Shaping a minibinder against the toxin RelG

The target is the bacterial toxin RelG: MPYELLIERHAEKDLKKLSSQLFSQIMAKIRALAMNPHPRGSRKISGSARDWRLRVGNYRILYEVDNRANTVTIMRVKHRKDVYRDL

The starting design is a 92-residue minibinder: MKSEKEKAKEEVNKQIKLAQSEKGKVSMSADNIIEQLKDILLIIKSKKEKKEIKKAIKILKKGKKKGRFDANDLYNTGELFIFLLAKLAASQ

The site on RelG runs from a strand (Leu5 to Glu8), through a helical stretch (Arg9 to Leu15) and a lysine-rich loop (Lys16 to Ser19), into another helix (Ser20 to Arg31). Every structure and every effect on binding here is a computational judgment of a modelled interface, with nothing measured. Each variant mutates the binder and is compared with the template, the best design so far.

Q: What does L74T do in the binder's fourth helix?

A: It is predicted to bind worse. Leu74 rests against RelG's Ile7 and Glu12, and with threonine the binder cannot be placed reliably. The shorter, more polar side chain probably covers Ile7 poorly.

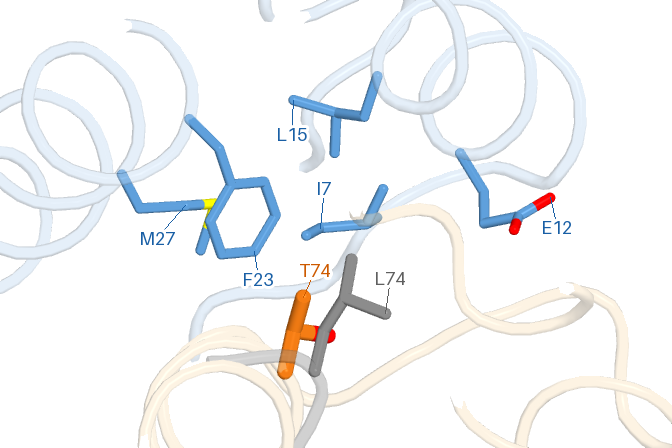
L74T near RelG's Ile7, Glu12 and Met27, with the old side chain gray, the new one orange and target residues blue. Throughout, dashed lines are the polar contacts of just the one model drawn; a bond that most other predictions lack is treated as absent in the text.

Q: How does R68E, in the binder's strand, fare?

A: Predicted binding is worse. Arg68 lies against the target's Leu6 and forms a salt bridge with its Glu8. Glutamate leaves the docking uncertain, plausibly because it can no longer pair with that acid.

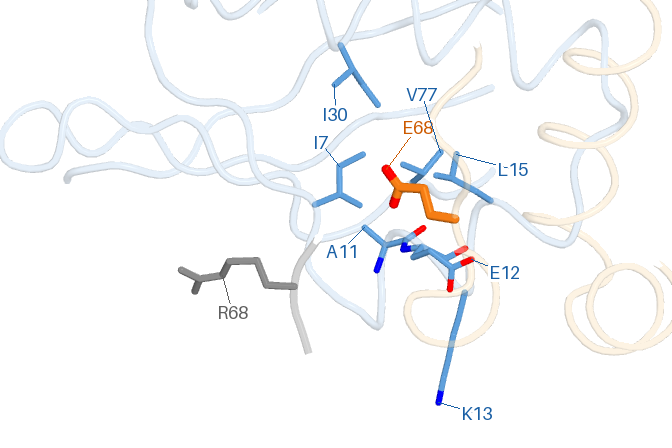
R68E overlaid on the template's pose, with RelG's Ile7, Glu12 and Lys13 among the residues shown.

Q: What about K64F in the third helix?

A: This variant is expected to bind worse. Lys64 touches the target's Arg9, putting like charges close together. Phenylalanine removes that repulsion, yet no dependable complex emerges, so the contacts do not explain the result.

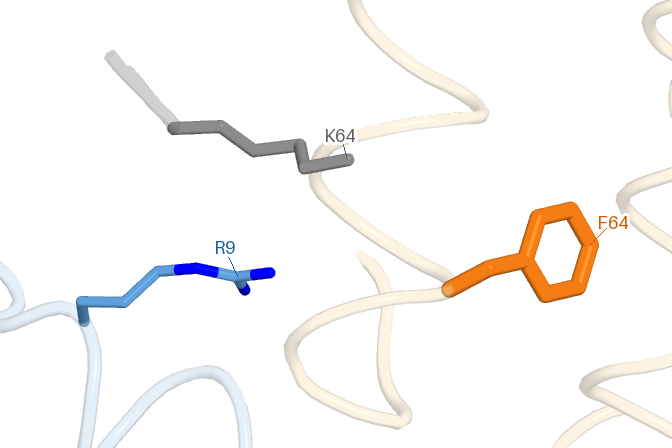
K64F overlaid on the template's pose, beside RelG's Arg9.

Q: What happens with K23L, in a binder loop?

A: The prediction is for worse binding. Lys23 only grazes the target's Ser19, and the leucine variant has no clear placement. So faint a contact offers little explanation, though an exposed loop position may prefer a polar residue.

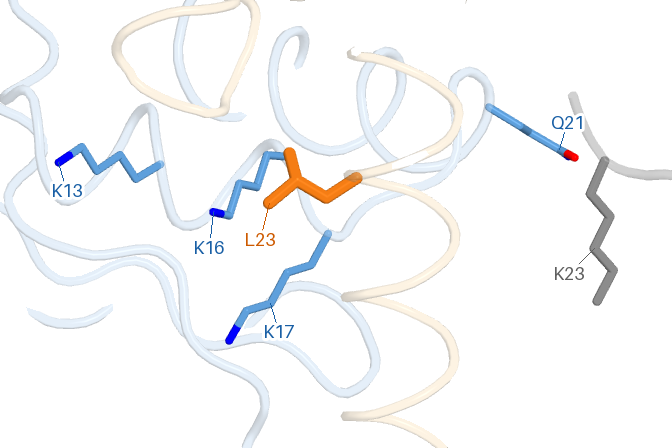
K23L overlaid on the template's pose, with RelG's Lys13, Lys16, Lys17 and Gln21.

Q: And A30I, in the second helix?

A: It is predicted to bind worse. Ala30 hydrogen-bonds through its backbone to the target's Glu12, an arrangement that needs a close approach. With isoleucine the docking is unreliable, perhaps because the branched side chain crowds that spot.

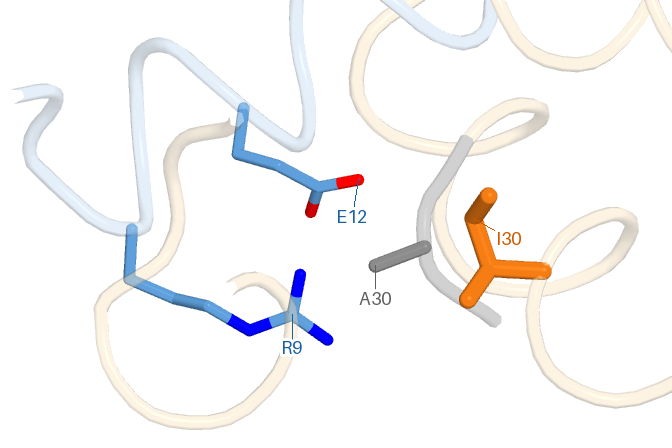
A30I overlaid on the template's pose, near RelG's Arg9 and Glu12.

Q: What does S29T do in the loop just before that helix?

A: Predicted binding is better, and S29T enters the template. Serine and threonine both lean against the target's Lys16, so the contacts show no obvious cause. Threonine keeps the hydroxyl and adds a methyl group, which may fit the lysine's hydrocarbon stem more snugly or steady the loop.

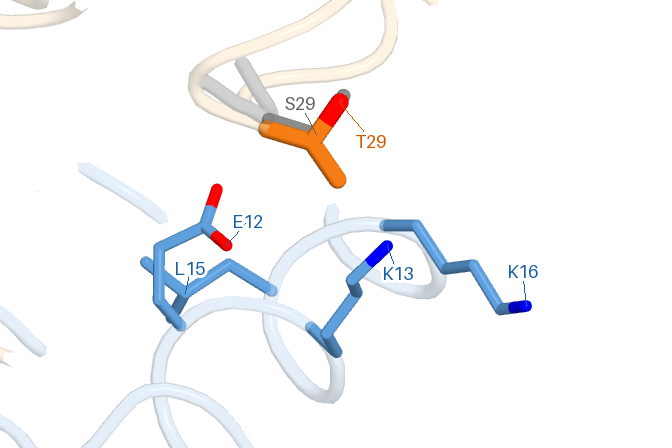
S29T with RelG's Glu12, Lys13, Leu15 and Lys16.

Q: How does Y75W play out in the fourth helix?

A: The variant is predicted to bind far worse. Tyr75 lies across Met27 and Arg31 on the target's helix, where a ring can cover both the methionine and the arginine's stem. Tryptophan yields no trustworthy complex, suggesting that its larger ring system fits awkwardly.

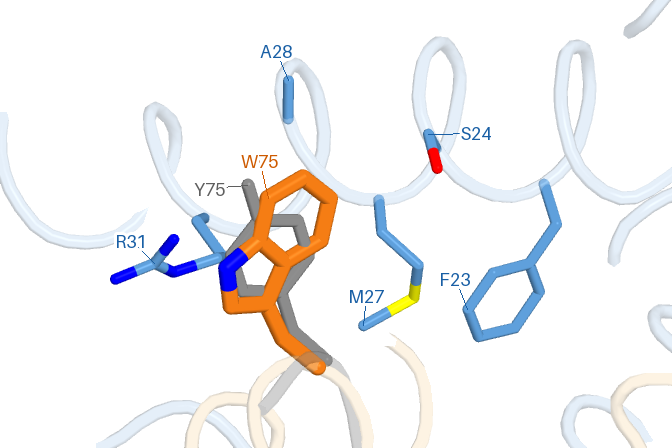
Y75W with RelG's Phe23, Ser24, Met27, Ala28 and Arg31.

Q: What about A71R, in the same helix?

A: Modelled binding is far worse. Ala71 makes a backbone hydrogen bond with the target's Leu5 and nestles against Leu5 and Ile7. The arginine variant has no settled position, likely because a long, charged side chain suits neither the tight space nor its greasy lining.

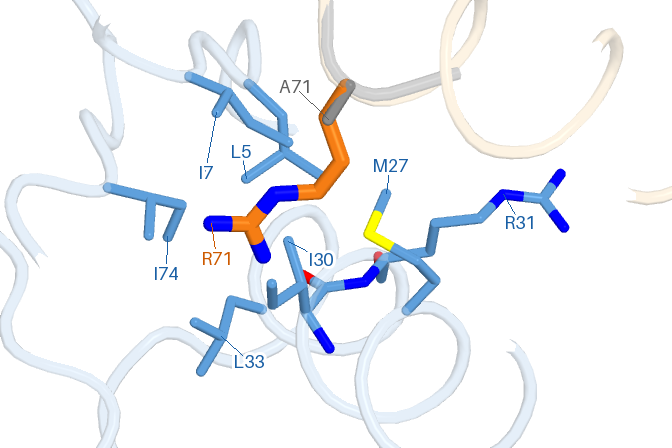
A71R overlaid on the template's pose, near RelG's Leu5, Ile7, Ile30 and Arg31.

Q: What comes of S27D in the binder's loop?

A: It is predicted to bind better, so it joins S29T in the template. Ser27 merely brushes the target's Lys16, whereas Asp27 sits firmly against it. An acid plausibly suits this lysine-rich stretch, although no salt bridge appears.

Elsewhere, the binder's Thr29 gains contact with RelG's Lys13, and its Asp70 no longer sits near the like-charged Glu4 of the target. The binder's Met28 also loses touch with RelG's Ser20, so the benefit may reflect a broader shift in fit.

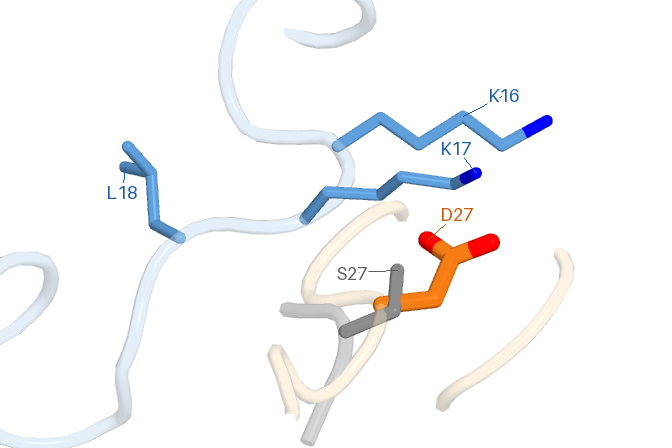
S27D with RelG's Lys16, Lys17 and Leu18.

Q: And V26I, next door?

A: The prediction is for far worse binding. Val26 forms a backbone hydrogen bond with the target's Leu18, and with isoleucine the complex becomes uncertain. One extra carbon might disturb the loop's alignment, but a backbone contact alone does not account for so large an effect.

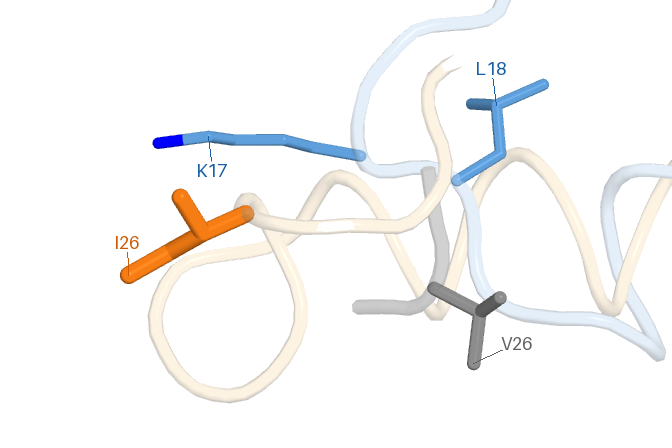
V26I overlaid on the template's pose, beside RelG's Lys17 and Leu18.

Q: What does N72T do in the fourth helix?

A: Predicted binding is probably worse, though the call is uncertain. Asn72 hydrogen-bonds to the target's Arg31, while Thr72 hardly reaches it. The likely cost is that bond, since threonine's hydroxyl sits closer to the backbone than asparagine's amide does.

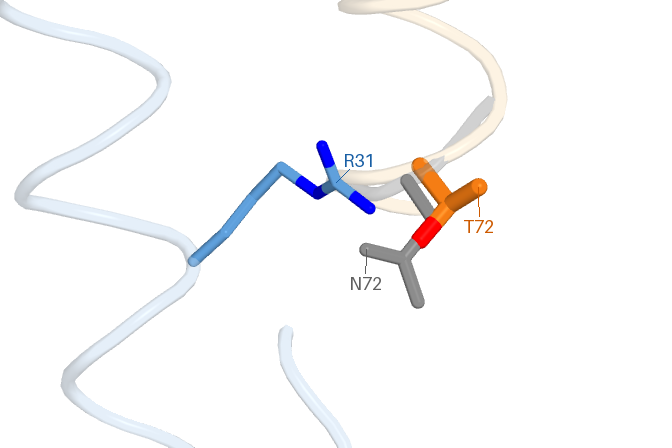
N72T beside RelG's Arg31.

Q: How does Y75W fare now that the template also carries S27D?

A: It is predicted to bind worse, and this time there is a complex to inspect. Trp75 keeps tyrosine's contacts with the target's Met27 and Arg31 and adds Ser24. However, the binder's Leu74 loses contact with Met27, and its Glu79 loses a hydrogen bond to Ser24. The larger ring seems to gain surface at its neighbours' expense.

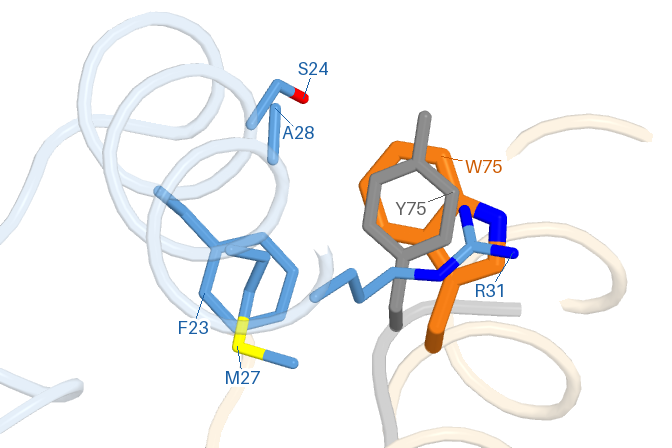
Y75W in the updated template, with RelG's Ser24, Met27 and Arg31 among the residues shown.

Q: What happens with R68S in the strand?

A: This variant is expected to bind far worse. Arg68 lies along the target's Leu6 and Glu8 and pairs with the Glu8 charge, while serine gives no reliable docking. Since neutral serine and acidic glutamate both lose out, repulsion cannot be the whole story. Arginine's reach and positive charge probably both matter.

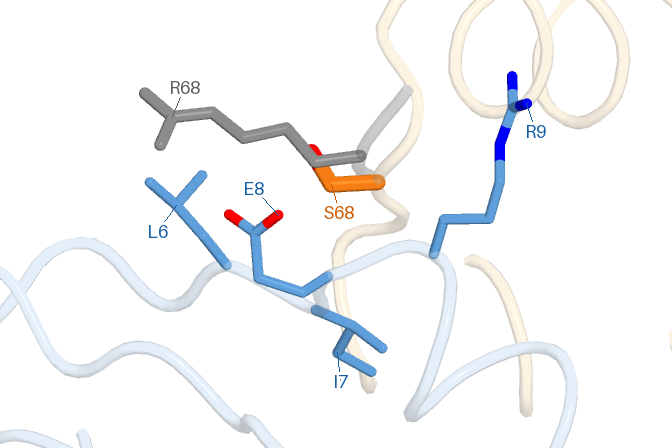
R68S overlaid on the template's pose, along RelG's Leu6, Ile7, Glu8 and Arg9.

Q: What about L74Q in the fourth helix?

A: Predicted binding is far worse. In this template Leu74 touches the target's Ile7, Glu12, Leu15 and Met27, a mostly nonpolar patch. Glutamine is longer than the threonine tried earlier, yet it also leaves the complex unresolved, which points to a need for hydrophobic character here.

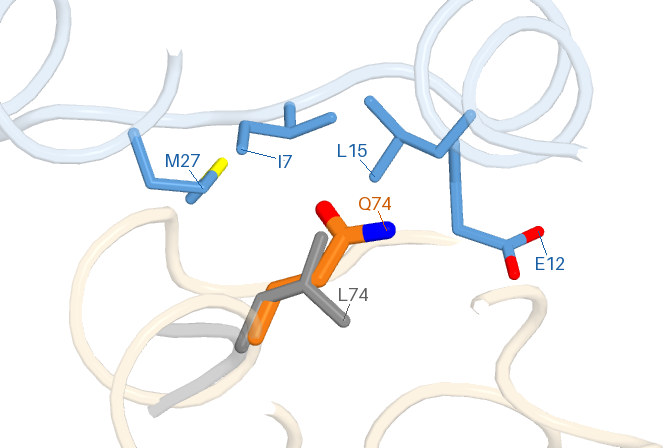
L74Q overlaid on the template's pose, with RelG's Ile7, Glu12, Leu15 and Met27.

Q: How does F69A, in the strand, turn out?

A: It is predicted to bind far worse. Phe69 makes a backbone hydrogen bond with the target's Ile7 and rests against Glu12. Alanine could make the same backbone bond, but the variant cannot be placed with confidence. The ring probably matters, either for contact or for bracing the binder's strand.

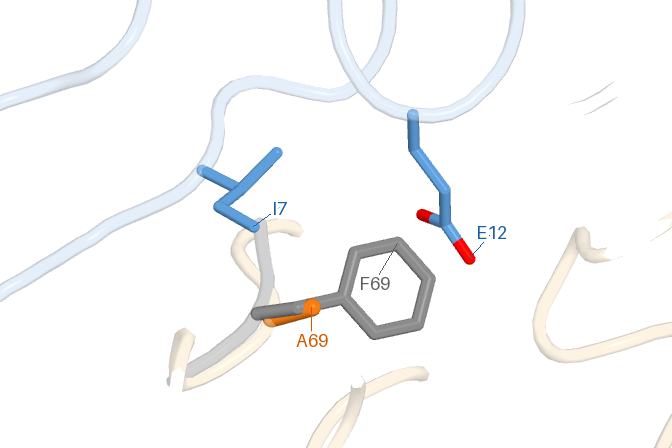
F69A with RelG's Ile7 and Glu12.

Q: What does M28F do in the binder's loop?

A: Predicted binding is far better, and M28F is carried forward. Met28 touches only the target's Phe23. Phe28 keeps that contact, extends to Leu15, Leu18 and Ser20, and makes a backbone hydrogen bond with Leu15. A rigid ring appears to fill this largely hydrophobic hollow better than flexible methionine does.

The binder's Val26 also gains a backbone hydrogen bond with RelG's Lys17, suggesting a better seated loop, although its Leu74 loses contact with the target's Met27.

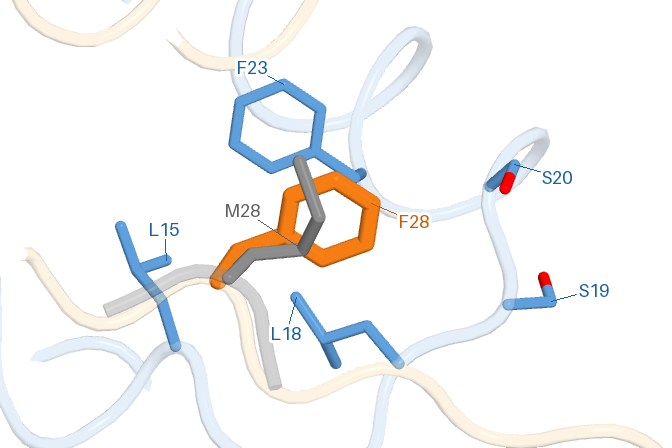
M28F with RelG's Leu15, Leu18, Ser19, Ser20 and Phe23.

The best design overall combines S27D, M28F and S29T. It has a confidently modelled interface and is predicted to bind far better than the starting design.

Its sequence is: MKSEKEKAKEEVNKQIKLAQSEKGKVDFTADNIIEQLKDILLIIKSKKEKKEIKKAIKILKKGKKKGRFDANDLYNTGELFIFLLAKLAASQ

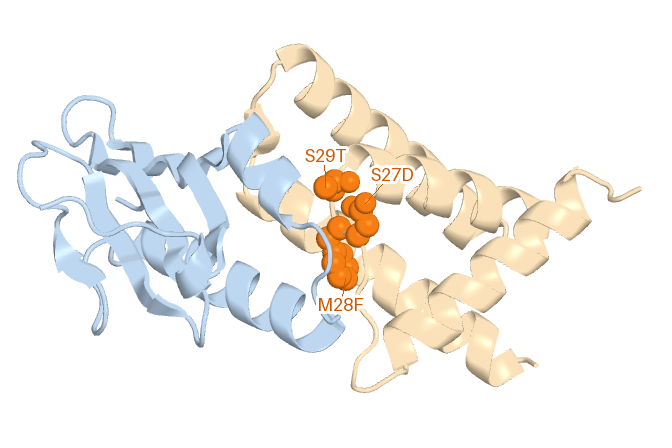
The final complex, with RelG pale blue, the binder pale orange and the side chains that differ from the start as orange spheres.

So what does RelG want from a binder? Along the target's strand, the predictions favor backbone pairing from the binder's Gly67, Phe69 and Ala71. They favor a long, positive side chain at 68 for RelG's Glu8, a ring at 69, a small residue at 71 and a hydrophobic one at 74 against RelG's Ile7. Facing the target's Met27 and Arg31, tyrosine is preferred to tryptophan at 75, and asparagine is tentatively preferred to threonine at 72.

The predicted gains all come from the binder's loop. Phenylalanine at 28 sits among RelG's Leu15, Leu18 and Phe23, and threonine at 29 meets its Lys13 and Lys16. Aspartate at 27 is favored too, though its direct contact with Lys16 does not persist in the final model.

The predictions argue against polar residues at binder position 74, trimming 68 or 69, and added bulk at 26, 30, 71 or 75. They also favor keeping the binder's Lys23 and Lys64 over the hydrophobic replacements tried, even though the contacts do not show why.